# Designing a minibinder against archaeal prefoldin subunit beta

The site on archaeal prefoldin subunit beta posed a problem of mixed chemistry. It stretched along helices and onto strands, with nonpolar side chains scattered among acidic and basic ones, so a 65-residue binder had to cover greasy surface while accommodating the charges beside it.

Target sequence: MAYQIPKELQEKIANFEQLKTQLQMIISQKGELDARKREIDASVEALAENKEGEVYRRIGDILIKVRDRDALTAELKEESETLGVRLKSLESQEKTAREMYENLGREINESLKG

Starting binder: MKISFSSISLKDFVREVKEEVKRRVRRRRRRARRSARKLFKGNPELNEDLLDPETGLYIIGKKKQ

Computed backbone of the complex, before any changes:
């Protein structure tokens, strides 16, 4: 009895580890999408600045010449907007997860003090 | 058995995850650029600074100054 961690505290510790993993996943996904959005925005800018260059899309080991640059630019802008919405959602999820992480960590520390 | 959780630990954890993501993205981009160079070998107009490995787009031509 005295050498057993109470079941309720054991569950809090397991939940804390799961929350830590969830927070890591949220931060990682947010960082990946942020990097992708920055590259898309840079591509849109590059297309606007280099109007005479030929553009190729790589799919595996195949290069496909882009015929309609304006359609490509519109596609990229649409994807950037979608990523912006997703990033906003992930930011909200991160904020919530960080608050939960801090609250649960505090609860565990209080339980360990007795 | 004592476990202590603090806001400093959370800040360090978040920073480390963010740095790991940055390193992963950089490695992936570097590999993609290297692969693209092999595919475009011999094309003197290739401007790899205008490449976006995540989207697979490559612009051939001189960079506007």

All structures and effects on binding described here were computed, not measured. Each design was compared with the parent sequence, the best so far, and its changes were kept only if it improved on that parent.

## A32Q, L50Y, D52S and L57I

Following these changes, the binder was predicted to bind more tightly, and this design became the parent sequence. Binder Leu50 had only grazed target Ala46, whereas Tyr50 lay against target Ala42, Ser43 and Ala46 and hydrogen-bonded to Ser43. D52S replaced a likely repulsion from target Glu39 with a hydrogen bond. Binder Ile57 reached target Leu72 and Leu76, and Gln32 made a backbone hydrogen bond with target Arg58. Any of these could have contributed.

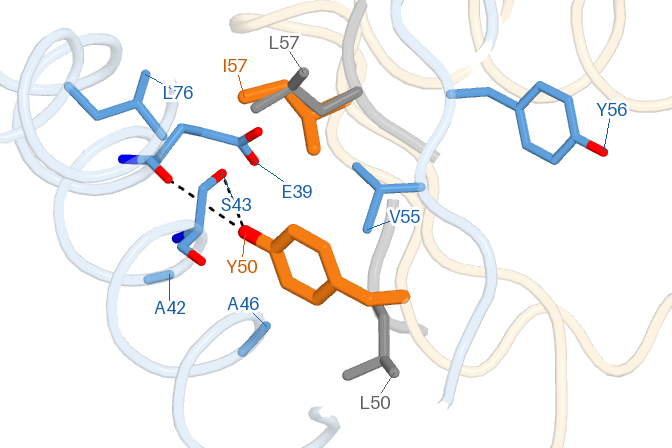
L57I and L50Y near target Ser43, Ala46 and Leu76, with old side chains gray, new ones orange and target residues blue. These views use one predicted model apiece and draw its polar contacts as dashes; the discussion ignores those that don't recur across predictions.

## I3V, K18E, D49L and Y58I

These changes likely made a tighter binder, and they too were carried forward. K18E removed a positive charge near target Arg98 but placed a negative one near target Glu94. Binder Leu49 exchanged a hydrogen bond to target Asn50 for packing. Binder Ile58 kept the backbone pairing with target Tyr56 but lost the tyrosine's packing, and Val3 made no lasting contact. These trades did not clearly explain the gain.

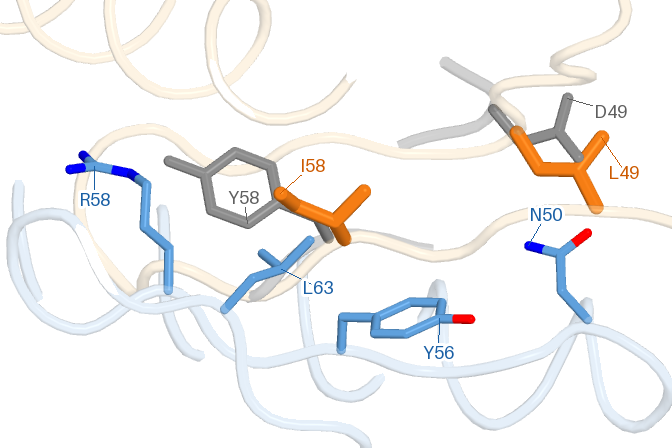
Y58I and D49L with target Asn50, Tyr56, Arg58 and Leu63.

## S7R, F40N, T55P and I57V

This variant engaged the target far less strongly than the parent sequence in the prediction, and its pose shifted. Binder Arg7 gained a salt bridge to target Glu102, but Asn40 left target Leu63 and the shorter Val57 no longer reached target Leu72 and Leu76. Proline, lacking the hydroxyl of binder Thr55, lost the hydrogen bond to target Ser43. The losses apparently outweighed the new ion pair.

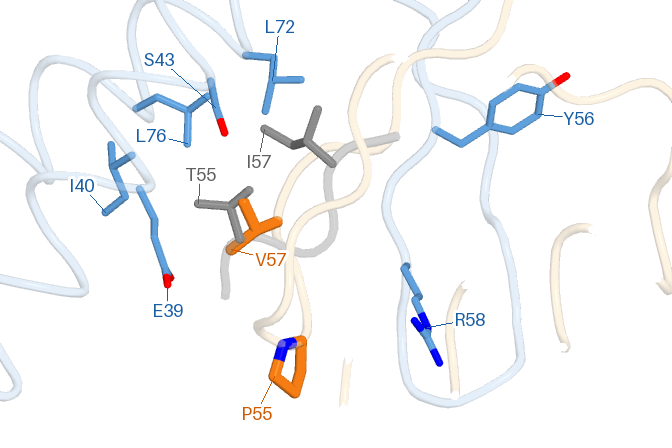
I57V and T55P with target Ser43, Leu72 and Leu76.

## F5I, S52D, I58V and I60A

The modelled complex with this variant was less tight than the parent's. Binder Ile5 retained much of the phenylalanine's packing but missed target Ile13, and Asp52 restored a negative charge beside target Glu39. Binder Val58 and Ala60 preserved the backbone pairing, although alanine gave up packing against target Tyr56. Reduced nonpolar contact and charge repulsion were both plausible costs.

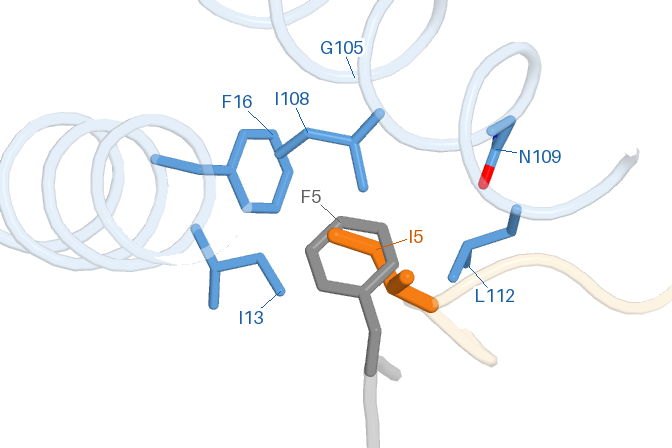
F5I with target Ile13, Phe16, Ile108 and Leu112.

## R24H, R28H, Q32Y and L49Q

After these changes, the binder was expected to bind far less tightly. Arg24 and Arg28 on its helix had formed salt bridges with target Glu32. Histidine, shorter and mostly neutral, reproduced neither, which probably mattered. Binder Tyr32 gained packing against target Arg58, while Gln49 only brushed target Asn50.

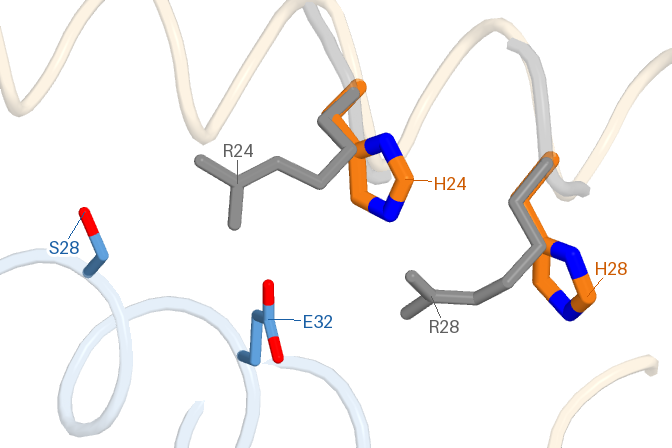
R24H and R28H with target Ser28 and Glu32.

## V17I, F40V, E54F and I58K

This set likely made a much looser binder. Binder Ile17 still met target Gln24 and Ile27, and Lys58 kept its backbone pairing. However, the small Val40 lost target Leu63, and binder Phe54 traded a backbone hydrogen bond with target Arg36 for packing. Binder Arg29 also lost contacts with target Ala35 and Glu39, suggesting that the disturbance spread.

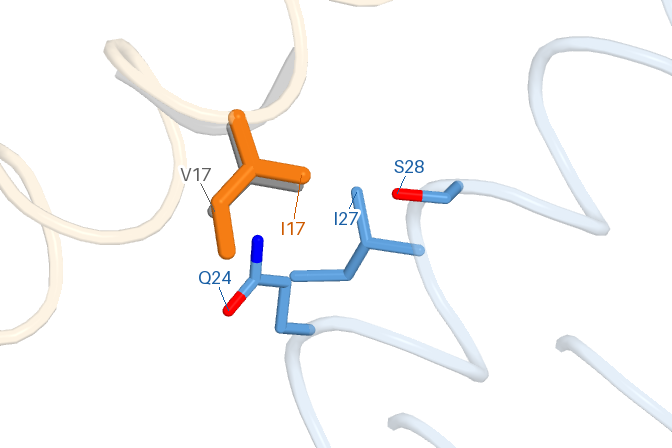
V17I with target Gln24, Ile27 and Ser28.

## F5M, F13H, R28H and I58L

The variant was predicted to engage the target far more weakly, in a shifted pose. Binder Met5 left the nonpolar patch around target Phe16 for Gly105, Arg106 and Asn109. Binder His13 abandoned target Lys20 and Leu23 to hydrogen-bond with Gln24 and Ser28. Binder His28 lost the salt bridge, while Leu58 stayed paired. The new polar contacts seemed a poor substitute for aromatic packing.

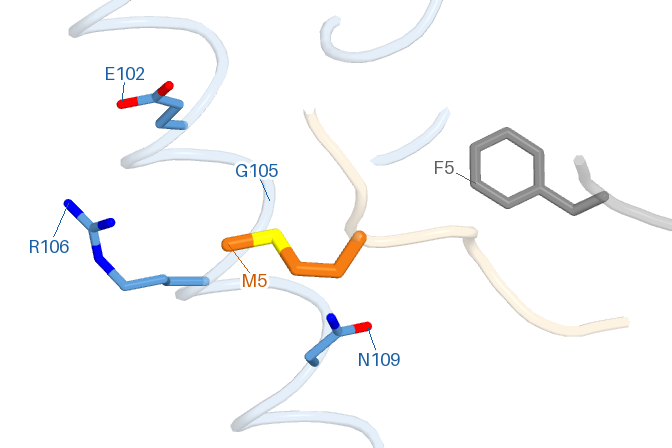
F5M near target Gly105, Arg106 and Asn109, with the old binder laid onto the new pose.

## F13V, R24L, L49F and G61T

This complex was computed to be much less tight than the parent's. Binder Val13 touched target Lys20 but no longer Leu23, and the uncharged Leu24 could not pair with target Glu32. Binder Phe49 lost target Asn50, which Thr61 only grazed. Again, losing an aromatic ring and an arginine together offered a likely explanation.

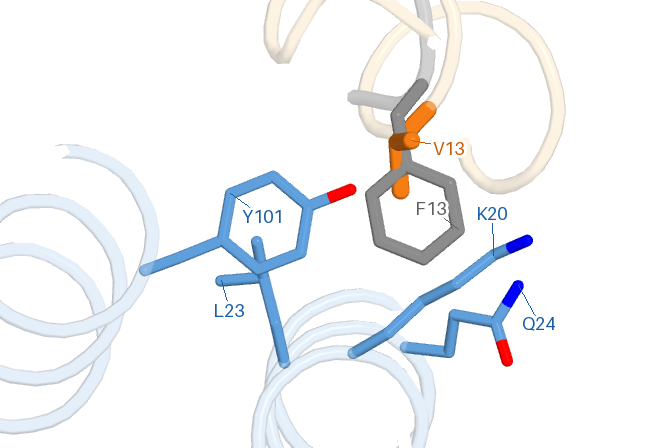
F13V with target Lys20, Leu23, Gln24 and Tyr101.

## V21H, S35V, L39Y and I60N

Following these changes, predicted binding was far weaker. Binder Val21 had sat against target Ser28 and Gly31, where a small side chain allows helices to approach closely. The bulkier His21 met target Glu32 and Ala35 instead, perhaps disturbing that fit. Binder Val35 gained packing around target Arg58 and Asp61 as Tyr39 lost it, and Asn60 stopped packing against target Tyr56.

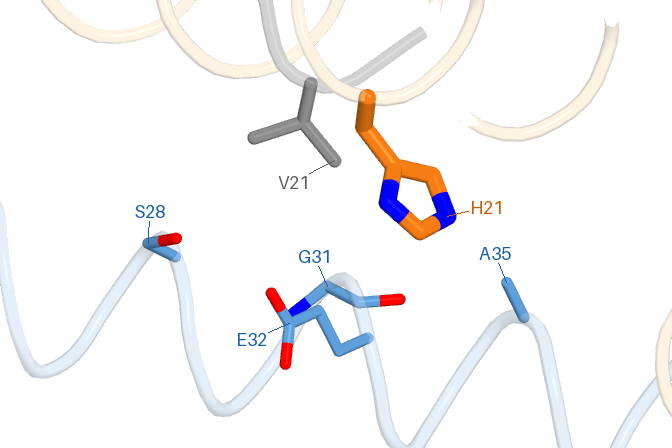
V21H with target Ser28, Gly31, Glu32 and Ala35.

## V25I, R28K, L39Q and Y50R

These changes likely loosened binding. Binder Ile25 kept target Ala35, but Lys28 lost the salt bridge to target Glu32, so positive charge alone seemed insufficient there. Binder Gln39 hydrogen-bonded to target Arg58 and Asp61 while losing Leu63. Binder Arg50 gave up the tyrosine's packing and hydrogen bonds at target Ser43.

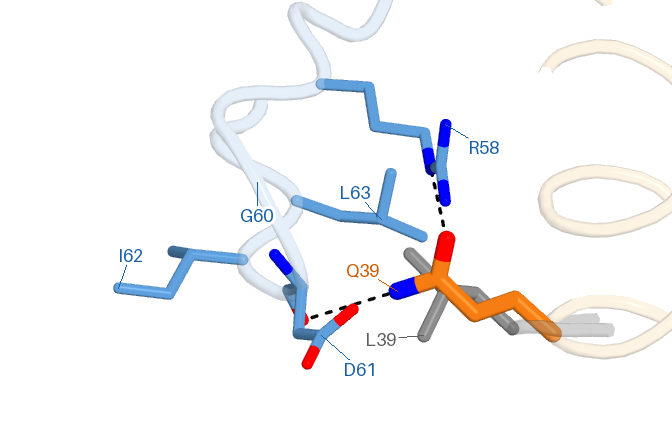
L39Q with target Arg58, Asp61 and Leu63.

## P53R, T55N, G56Y and I57Q

In the model, this variant engaged the target less strongly and changed pose. Binder Arg53 found no steady partner, and Asn55 kept the hydrogen bond to target Ser43 but lost Ile40. The backbone bond to target Arg58 passed from binder position 56 to Gln57, suggesting a slipped strand. Polar glutamine also forfeited the packing against target Leu72 and Leu76.

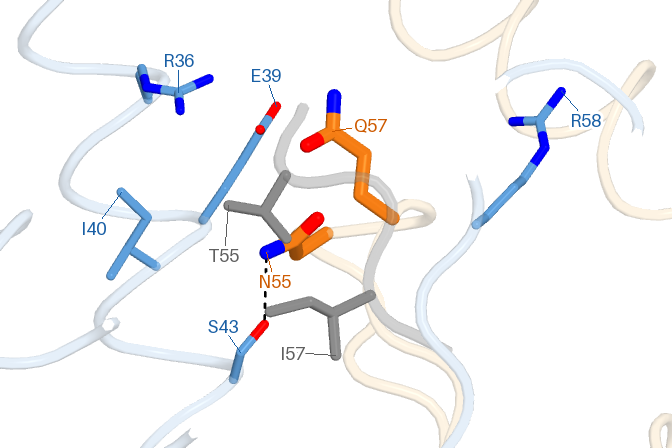
T55N and I57Q near target Ile40, Ser43 and Arg58, with the old binder laid onto the new pose.

## L39P, F40V, L49R and I57F

The predicted complex was far less tight, and the pose moved. Proline, which tends to break helices, removed the packing of binder Leu39, although Val40 still touched target Leu63. Binder Arg49 lost target Asn50. Binder Phe57 met target Ile40 and Leu76 instead of Leu72 and Leu76, and the strand again appeared to pair out of register.

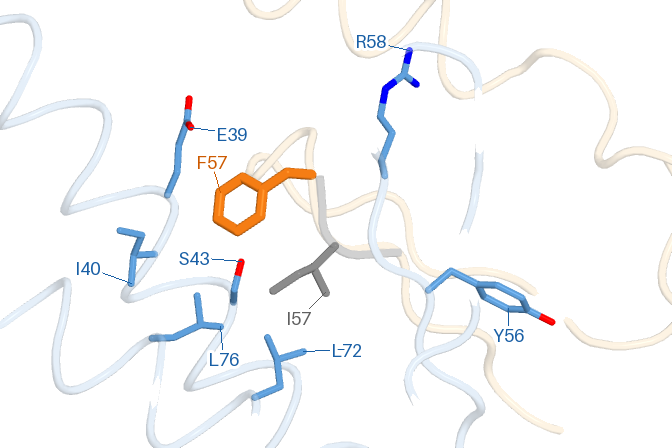
I57F with target Ile40, Arg58, Leu72 and Leu76.

## A36V, T55W, I57L and I59H

With these changes, the binder was expected to bind less tightly. Binder Leu57 kept target Leu72 and Leu76, but Val36 barely met target Arg58. Binder Trp55 reached new surface at the expense of its position's hydrogen bond to target Ser43, which Tyr50 also stopped bonding to. Binder His59 exchanged packing on target Ala46 and Leu47 for hydrogen bonds to the target backbone, possibly a poor trade.

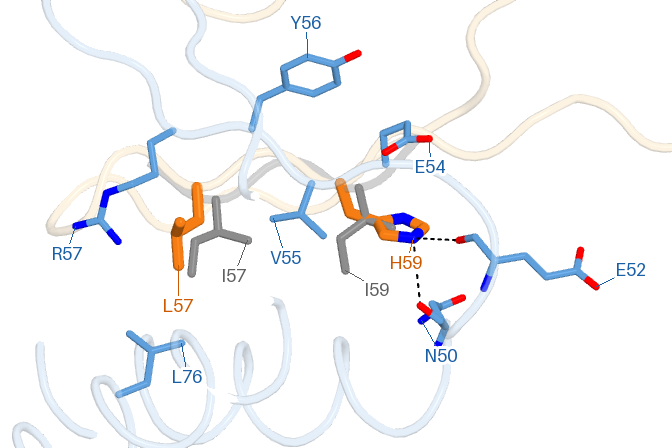
I59H and I57L with target Asn50, Glu52, Val55 and Leu76.

## L10N, V21N, T55S and G56W

This set likely made a far looser binder. No reliable pose emerged, so new contacts could not be read. In the parent sequence, Leu10 had rested against target Arg98, Tyr101 and Glu102, and Val21 against target Gly31. Polar asparagines may have spoiled that packing, though effects from binder Ser55 or the bulky Trp56 could not be excluded.

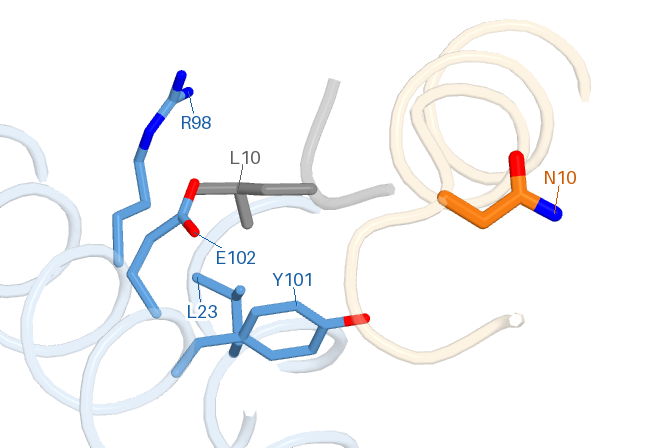
L10N near target Arg98, Tyr101 and Glu102, with the variant laid onto the earlier design's pose.

## V14Y, V17R, R29V and S52Y

The variant's computed engagement was far weaker than the parent's. Binder Tyr14 added a hydrogen bond to target Glu94, and Arg17 a salt bridge to target Glu32, though it left Gln24 and Ile27. Binder Val29 and Tyr52 lost their predecessors' salt bridge and hydrogen bond to target Glu39. Leaving that carboxylate without these partners may have outweighed the gains.

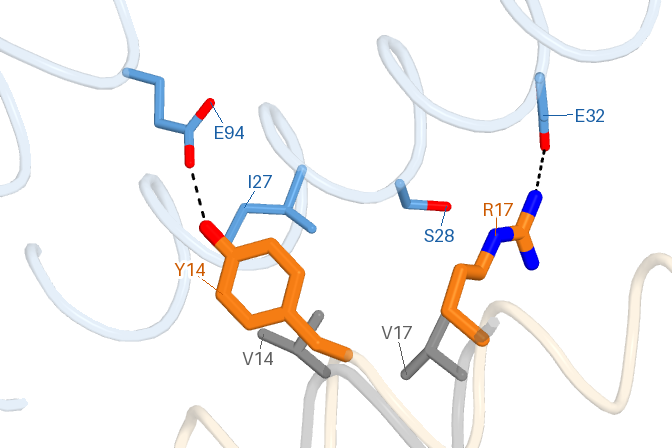
V14Y and V17R near target Ile27, Glu32 and Glu94, with the old binder laid onto the new pose.

## F5L, E48A, Y50L and I57L

The modelled complex was less tight than the parent's. Binder Leu5 lost the nonpolar patch around target Phe16, and Leu50 touched target Ser43 without hydrogen-bonding. Binder Leu57 kept target Leu72 but lost Leu76, while position 48 remained outside the interface. The missing aromatic rings were plausible causes.

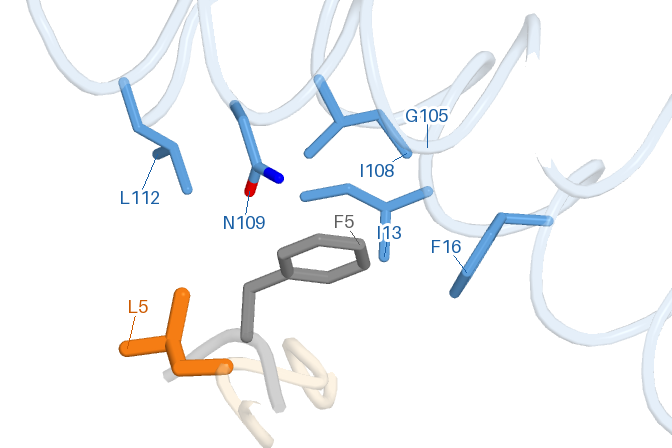
F5L with target Ile13, Phe16, Ile108 and Leu112.

## The resulting binder

The best design combined I3V, K18E, A32Q, D49L, L50Y, D52S, L57I and Y58I. It was predicted to bind far better than the starting binder, with a confidently modelled interface.

Final sequence: MKVSFSSISLKDFVREVEEEVKRRVRRRRRRQRRSARKLFKGNPELNELYLSPETGIIIIGKKKQ

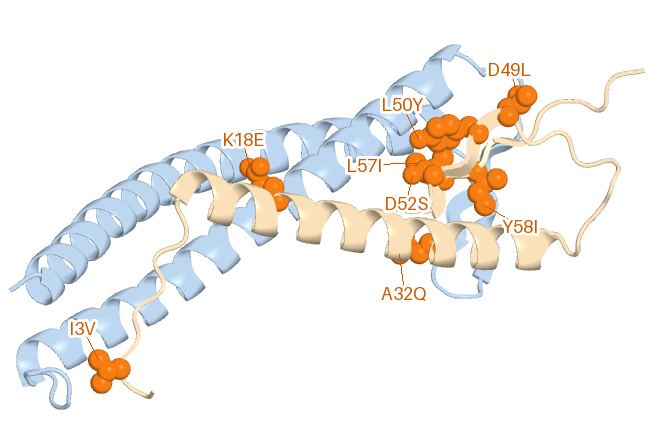
The whole final complex, with the target pale blue, the binder pale orange and side chains that differ from the start as orange spheres.

Because changes came in groups, each residue's importance remained an inference. On the binder's first loop and helix, the predictions favored aromatic Phe5 and Phe13, nonpolar Leu10, Leu39 and Phe40, and a compact Val21 facing target Gly31. They also favored arginines at binder positions 24, 28 and 29, opposite target Glu32 and Glu39.

In the binder's strand region, they favored Tyr50 and Thr55 at target Ser43, neutral Ser52 beside target Glu39, and aliphatic Ile57 and Ile59, with the backbone paired to target Glu54, Tyr56 and Arg58. They argued against an acid facing target Glu39, shortened arginines, proline in the helix, changes that slipped the strand, and the sacrifice of nonpolar packing for new polar contacts.